A binder at this site on the Pseudomonas DUF4124 domain-containing protein faces a mixed chemical problem. The helical surface sets nonpolar side chains among glutamates, arginines and glutamines, and covering polar groups means making up for the water they lose.

Target sequence: MQIGKQVWLLLALLGASTAQAELYRYVSQHGVVVLDSQGVPPEYVGRGYEVLDADGRVLRVVPPAPTAEELRQRAEAQRQAEADAQLRQRYASVADLEQTRRQRLRDLDALLAMAQANLQGVQGQMRARERQAAERQRAGQAVQPGLLEQLESMAGDQRRLEADLQRLQAQRTALEAEFARDRARLVELAGREG

Starting minibinder: MSKEEKMEEKLKELEKIIEELKKKGLEKPLIAQLEYGLLLTREANKNGKDVEKYYKELKEFIKIFAKGFPWEYMEEYYEFLDELQS

Predicted complex (target, then binder):
């Protein structure tokens, strides 16, 4: 089997071709062009440089390193592109977005209506008990201790329902704002393709 | 500033007064009634209703409830709430 001889010859040929006279061309801090066979000093690598062959032909150009600001701008652009892609994947059209918006708002408005009805119910119960208390006082009778405890419990229920209403209203407002932003972006993206 | 926004500032002042009464120990059921009246007035204002009359009435009821003797005025208060909701 002669595979070992062939592999050895290929390795020898690669080893024989490794000596190269490359030059590095960069600009010093004083504006002077420098040619250096040993490489680019670390303090100048970020400014960009050229690699030349022995004949002075440019083999490659190494551009300046991106600034911190350029890196931030690239990261922001990438995040926006990813968000745009997700938006377009989520909604095939503005019509699809509007259909989803209407459904989500219908669901939320149903919850709001239920909370309003529950609040009106608790208020009606409190009113009935307060009328009983007023009638007993006008008749010279003491208000029953259990009645006052019931009223305090209902006042707590009312406060919790009012907090629920405020929370649901805030959710509705936030949802509308989210859909408005998404709609505006989706329209903007569609205009770019036209 | 819009008429609605000016009224909301007035309602926020009433809200602060109700909170002070709560801290001073006004009975929880009375506080709940004043908070409900404020809620209905705020919602009517947001819906474009002229609530100046109701704001003034609520302000007077807050004064009445603050004295701790509201029972003779409770039927008037319920009528006020019913007018707000109509």
């Amino acid at each position: 089997m002669q595979i070992g001889k062939q592999v050895w010859l290929l390795l020898a040929l690669l080893g024989a071709s490794t000596a190269q006279a490359e030059l590095y061309r960069y600009v010093s801090q004083h504006g002077v062009v420098v040619l250096d066979s040993q490489g680019v000093p670390p303090e100048y690598v970020g400014r960009g440089y050229e690699v030349l062959d022995a004949d002075g032909r440019v083999l490659r150009v190494v551009p300046p390193a991106p600034t911190a600001e350029e890196l931030r701008q690239r990261a922001e652009a990438q995040r926006q592109a990813e968000a745009d892609a997700q938006l377009r994947q989520r909604y095939a059209s503005v019509a699809d977005l509007e259909q989803t918006r209407r459904q989500r708002l219908r669901d939320l408005d149903a919850l709001l209506a239920m909370a309003q009805a529950n609040l009106q119910g608790v208020q009606g119960q409190m009113r009935a008990r307060e009328r009983q208390a007023a009638e007993r006082q006008r008749a010279g009778q003491a208000v029953q201790p259990g009645l006052l405890e019931q009223l305090e419990s209902m006042a707590g229920d009312q406060r919790r329902l009012e907090a629920d209403l405020q929370r649901l209203q805030a959710q509705r407002t936030a949802l509308e704002a989210e859909f408005a932003r998404d709609r505006a972006r989706l329209v903007e993206l569609a205009g770019r393709e036209g | 500033m819009s008429k609605e926004e000016k009224m909301e500032e007035k309602l926020k002042e009433l809200e602060k007064i109700i909170e002070e009464l709560k801290k001073k120990g006004l009975e929880k059921p009375l506080i709940a009634q004043l908070e409900y009246g404020l809620l209905l007035t705020r919602e009517a204002n947001k819906n474009g209703k002229d609530v100046e009359k109701y704001y003034k009435e609520l302000k007077e009821f807050i004064k009445i409830f603050a004295k701790g003797f509201p029972w003779e005025y409770m039927e008037e208060y319920y009528e006020f709430l019913d007018e707000l909701q109509s």

Every structure and outcome here comes from computation, not measurement. Residues numbered above 100 are the target's; the others are the binder's unless stated. Each candidate is built from and compared with the incumbent, the best design so far.

## Candidate 1

Binder Glu43 grazes target Gln169. Does arginine in place of Glu43 make the binder less effective?

Prediction: No, more effective, and the edit is kept. Arg43 forms a salt bridge with Glu162 and rests against Gln166. The charge pairing may help, but contacts also shift elsewhere, so the cause is uncertain.

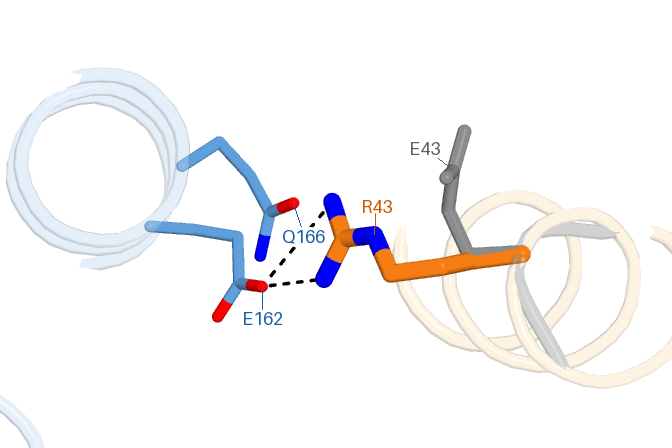
Arginine (orange) in place of Glu43 (gray, overlaid), with target Glu162 and Gln166 (blue). Only one of the repeated predictions is pictured each time, with dashes for its possible hydrogen bonds; the text goes by what most predictions agree on, which may be fewer bonds.

## Candidate 2

In the incumbent, Gln33 hydrogen-bonds to Gln158, and loop residue Phe69 brushes Gln137. Before they go on the order sheet, do histidine in place of Gln33 and proline in place of Phe69 hurt binding?

Prediction: No, they help, and both carry forward. His33 lies against Glu130 and hydrogen-bonds to it, while Pro69 still only brushes Gln137. The new bond or a stiffer loop could be responsible.

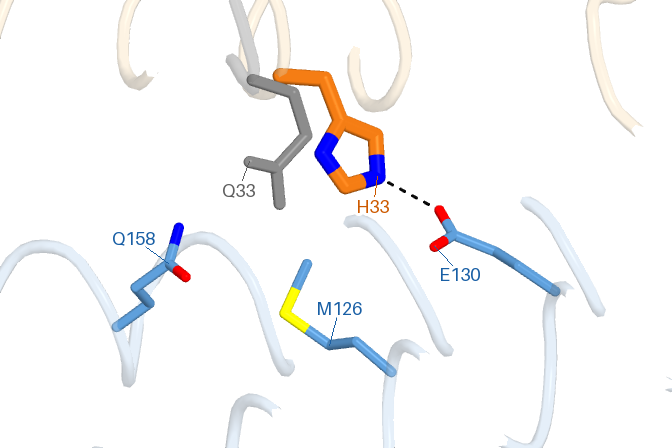
Histidine in place of Gln33, with target Met126, Glu130 and Gln158.

## Candidate 3

Lys28 touches Glu152, while Trp71, on helix 4, nestles among Glu130, Ala133, Ala134, Gln137, Leu147, Leu148 and Leu151. Is binding better with alanine in place of Lys28 and serine in place of Trp71?

Prediction: No, far worse. No reliable complex emerges. Serine probably leaves the tryptophan's largely nonpolar patch uncovered, though losing Lys28 may also matter.

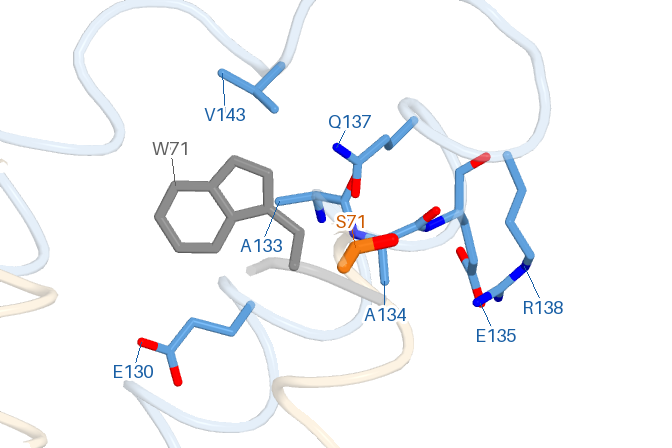
Serine in place of Trp71, overlaid near target Ala133, Ala134 and Gln137.

## Candidate 4

Tyr78, on helix 4, contacts Arg127 and hydrogen-bonds to Glu130. Could you tell me whether asparagine in place of Tyr78 is likely to hurt the interaction?

Prediction: No, it should help, and it joins the incumbent. Asn78 keeps both interactions, and Trp71 gains a backbone hydrogen bond with Gln137, although Glu75 loses its salt bridges. A compact hydrogen-bond donor may fit more easily here.

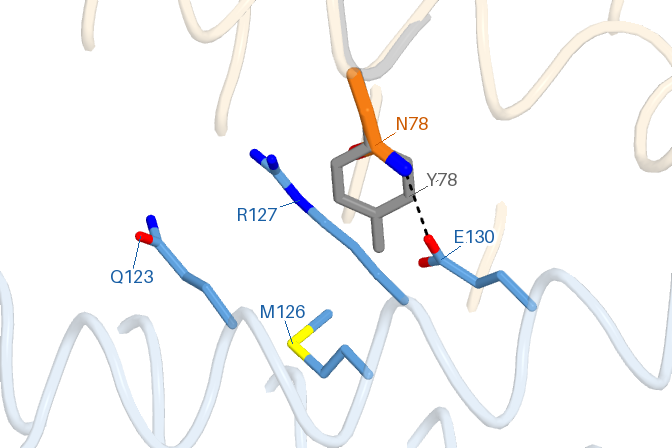
Asparagine in place of Tyr78, with target Arg127 and Glu130.

## Candidate 5

Arg43, on helix 2, pairs with Glu162 and hydrogen-bonds to Gln166. Should I worry that tyrosine in place of Arg43 might wreck binding?

Prediction: Yes, binding is expected to worsen greatly. The binder finds no convincing placement, perhaps because a rigid ring suits this polar spot less than a flexible, charged chain.

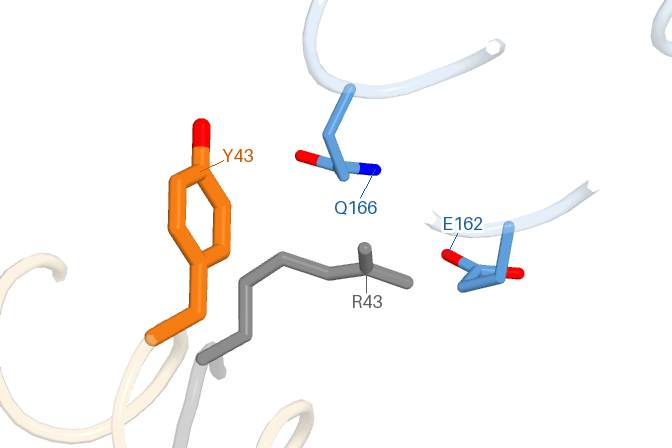
Tyrosine in place of Arg43, overlaid near target Glu162 and Gln166.

## Candidate 6

Pro70, at the start of helix 4, scarcely reaches Gln137. Does valine in place of Pro70 strengthen or weaken binding?

Prediction: It weakens it sharply, leaving no dependable complex. So faint a contact cannot explain this; proline may shape the backbone that positions Trp71.

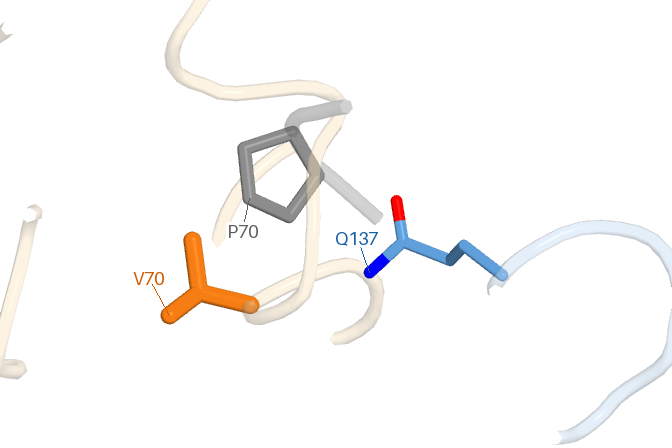
Valine in place of Pro70, overlaid near target Gln137.

## Candidate 7

Pro29, on helix 2, meets Leu148, Leu151 and Glu152, while Glu75 skims Arg131. Do isoleucine in place of Pro29 and glycine in place of Glu75 make the binder less effective?

Prediction: No, about equally effective, so the incumbent stays. Ile29 retains Leu151 and Glu152, Gly75 has no steady partner, and Lys28 loses its salt bridge to Glu152. Another nonpolar residue seems acceptable at position 29.

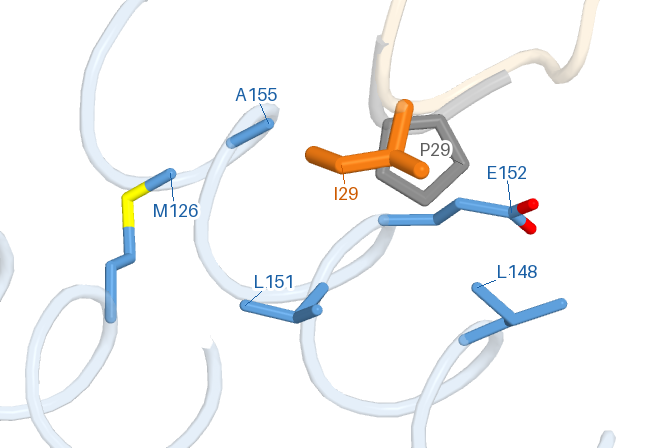
Isoleucine in place of Pro29, with target Leu148, Leu151 and Glu152.

## Candidate 8

Pro69 leans on Gln137, and Trp71 covers its patch, now including Val143. Before I order arginine in place of Pro69 and serine in place of Trp71, do they hurt binding?

Prediction: Yes, binding suffers badly, and the binder cannot be placed with confidence. Losing the large ring is again the likely cause, but neither edit is isolated.

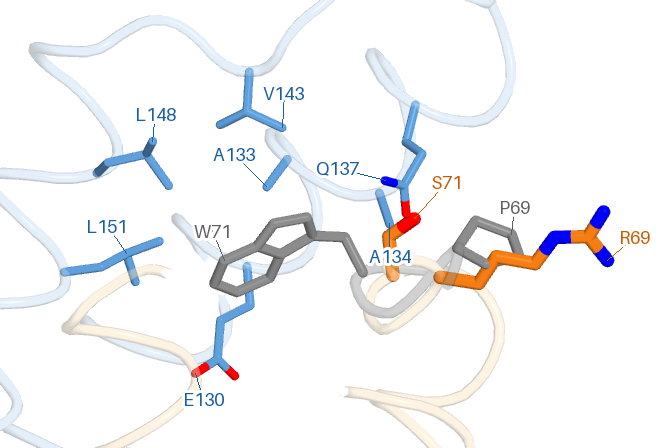
Serine in place of Trp71 and arginine in place of Pro69, overlaid near target Gln137, Val143 and Leu148.

## Candidate 9

Tyr36, on helix 2, hydrogen-bonds to Gln123 and Glu162 and lies along Gln158 and Arg159. Asn78 engages Arg127 and Glu130. Is binding better with glutamine in place of Tyr36 and aspartate in place of Asn78?

Prediction: No, far worse. The binder docks differently, with Gln36 against target Tyr49, Arg60 and Val62, and Asp78 without a lasting partner. The missing ring, repulsion from Glu130, or both could disfavor the original site.

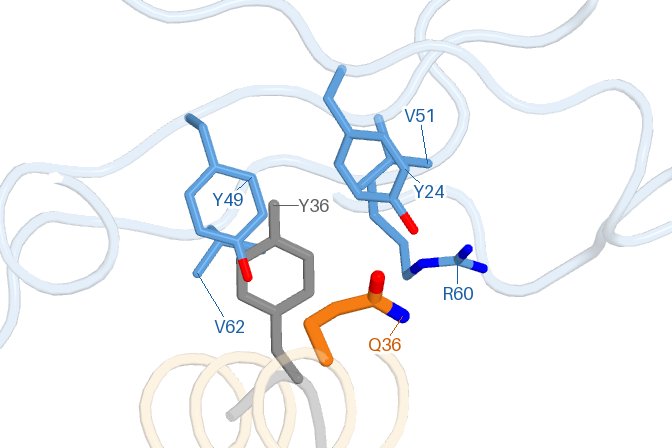
Glutamine in place of Tyr36 (overlaid), with target Tyr49, Arg60 and Val62.

## Candidate 10

Leu39, on helix 2, rests on Arg159. Could you say whether isoleucine in place of Leu39 is likely to hurt the interaction?

Prediction: No, it probably stays the same, and the edit is not kept. Ile39 also meets Arg159, presumably offering similar nonpolar surface.

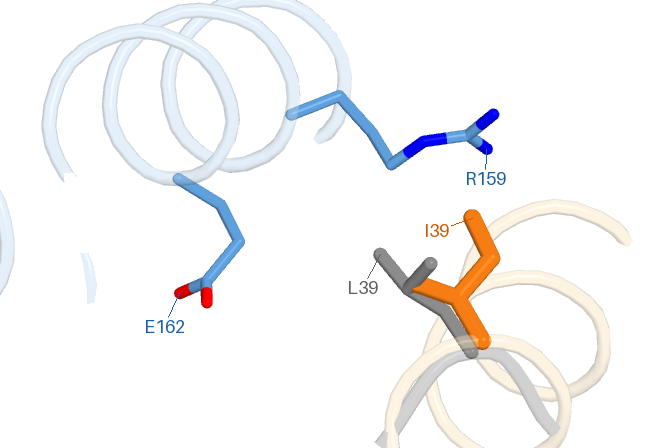
Isoleucine in place of Leu39, with target Arg159 and Glu162.

## Candidate 11

Arg43 bonds with both Glu162 and Gln166. I'm worried that glutamate in place of Arg43 might wreck binding. Should I be?

Prediction: No, it seems to leave binding alone, and Arg43 stays. Glu43 touches Gln166, and Leu40 settles against Glu162. This reverses the first candidate's edit without an evident cost, so the salt bridge appears dispensable in this incumbent.

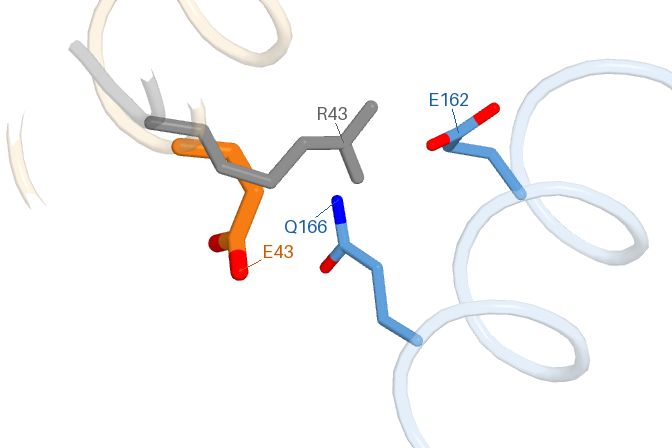
Glutamate in place of Arg43, with target Glu162 and Gln166.

## Candidate 12

Arg43 reaches Glu162 and Gln166, while Trp71 spans the patch around Ala133 and Leu148. Do leucine in place of Arg43 and valine in place of Trp71 strengthen or weaken binding?

Prediction: They weaken it severely, and no credible complex forms. Valine is probably too small for the patch, though leucine may also be ill suited to its polar neighbors.

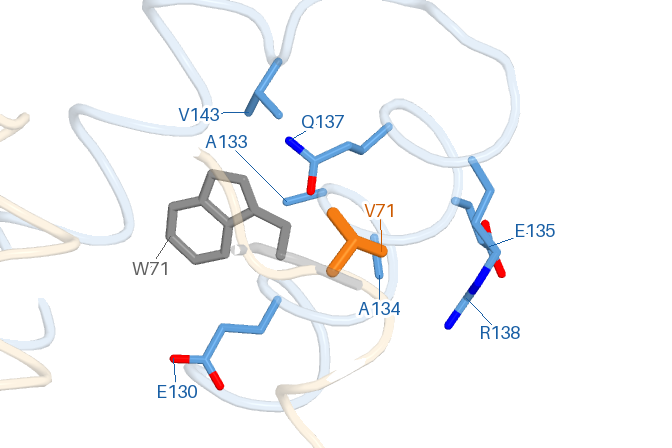
Valine in place of Trp71, overlaid near target Ala133, Ala134 and Val143.

## Candidate 13

Asn78 contacts Arg127 and Glu130, and Gln85, near the binder's end, grazes Gln123. Do histidine in place of Asn78 and tyrosine in place of Gln85 make the binder less effective?

Prediction: No, about equally effective, and neither is kept. His78 preserves the Glu130 hydrogen bond. Tyr85 meets Leu119 and hydrogen-bonds to Glu162, but Tyr36 and Trp71 lose bonds to Gln123 and Gln137, respectively. Gains and losses may cancel.

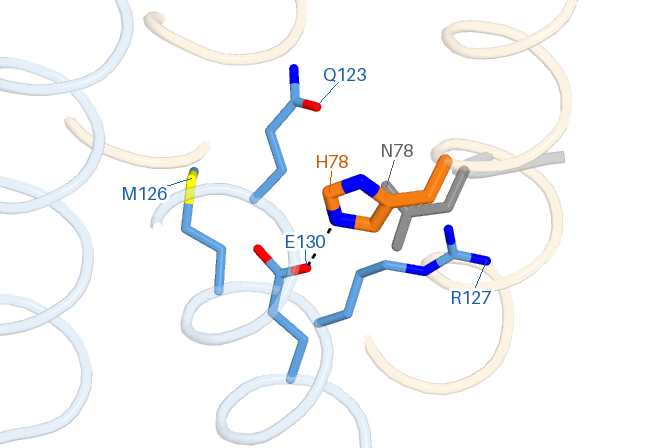
Histidine in place of Asn78, with target Arg127 and Glu130.

## Candidate 14

Asn78 sits against Arg127 and hydrogen-bonds to Glu130. Before I order leucine in place of Asn78, does it hurt binding?

Prediction: Yes, heavily, with no trustworthy bound arrangement. Leucine is similar in size but, unlike asparagine, tyrosine or histidine, has no side-chain donor for Glu130, which likely explains the loss.

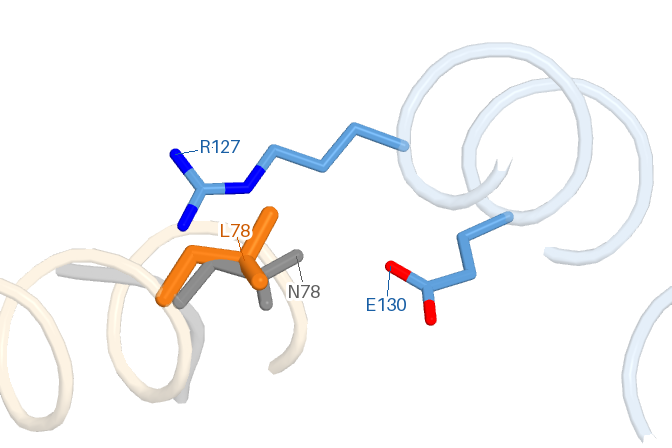
Leucine in place of Asn78, overlaid near target Arg127 and Glu130.

## Candidate 15

Glu72, on helix 4, touches Gln137 and Arg138, with a backbone hydrogen bond to the former. Is binding better with lysine in place of Glu72?

Prediction: No, about the same, so Glu72 stays. Lys72 keeps the backbone bond and the Arg138 contact, suggesting that charge matters little here.

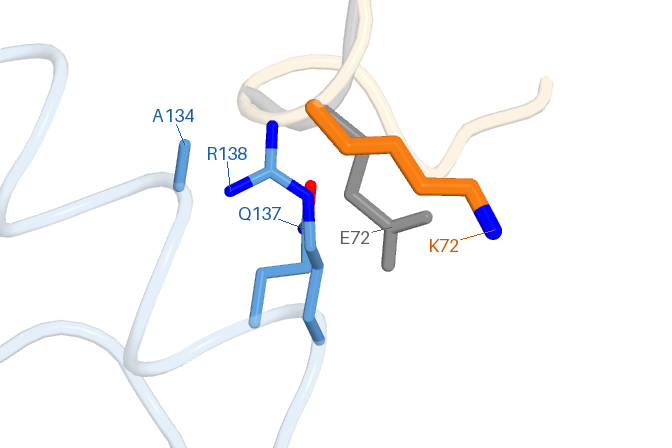
Lysine in place of Glu72, with target Gln137 and Arg138.

## Candidate 16

Glu35, on helix 2, only just reaches Arg159. Could you let me know whether lysine in place of Glu35 is likely to hurt the interaction?

Prediction: Yes, it likely does. Lys35 makes no persistent contact, and Trp71 loses touch with Glu130. A positive charge near Arg159 may turn weak attraction into repulsion.

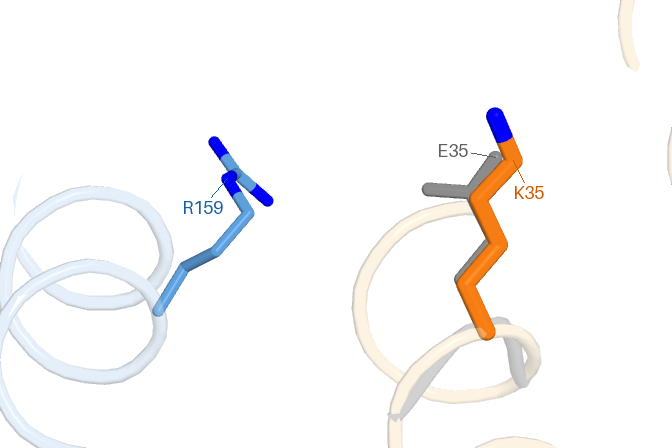
Lysine in place of Glu35, with target Arg159.

## Candidate 17

Leu40, on helix 2, makes glancing contact with Glu162. Should I fear that lysine in place of Leu40 will wreck binding?

Prediction: Yes, binding is expected to be far worse, with no well-defined complex. Target contacts do not explain it; leucine may support the binder's own fold.

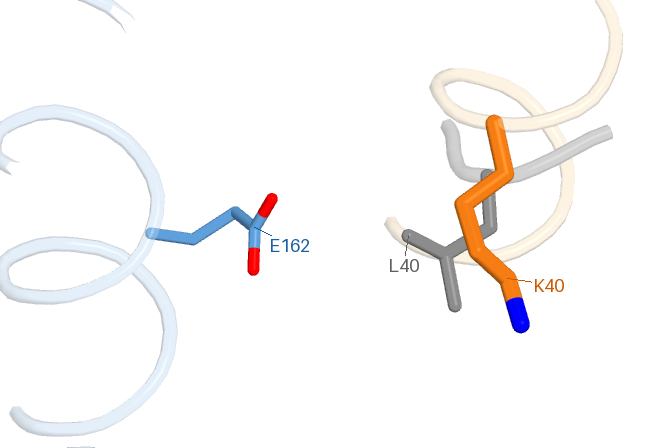
Lysine in place of Leu40, overlaid near target Glu162.

## What the target wants

The best design is candidate 4, predicted to bind far better than the start. It carries His33, Arg43, Pro69 and Asn78.

Final sequence: MSKEEKMEEKLKELEKIIEELKKKGLEKPLIAHLEYGLLLTRRANKNGKDVEKYYKELKEFIKIFAKGPPWEYMEEYNEFLDELQS

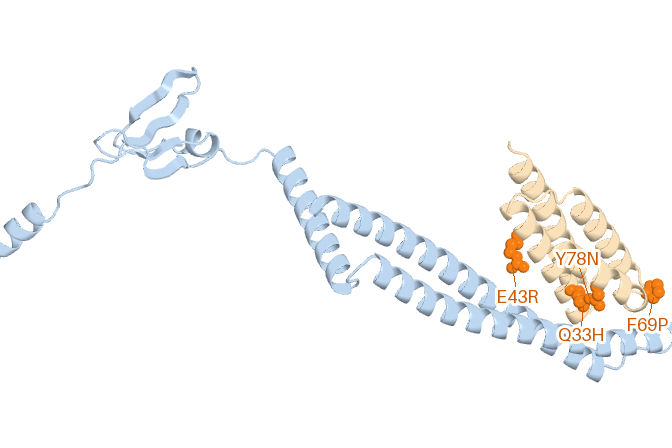
The final complex, with the target pale blue, the binder pale orange and side chains that differ from the start as orange spheres.

The predictions favor an interface carried by binder helices 2 and 4. On helix 4, they favor a large aromatic residue, Trp71, over the target's alanine, valine and leucine patch, although it is only ever replaced alongside another edit. Position 78 does best with a compact hydrogen-bond donor for Glu130, while nearby Asp82 pairs with Arg127. On helix 2, the favored design has a nonpolar residue at 29, His33 bonding to Glu130, and Tyr36 supplying both a ring and hydrogen bonds.

Modelled binding tolerates isoleucine at 39 and either charge at 43 or 72. It disfavors small residues at 71, leucine at 78, tyrosine at 43 and lysine at 35. The predictions also favor keeping Leu40 and Pro70, even though both have little contact with the target.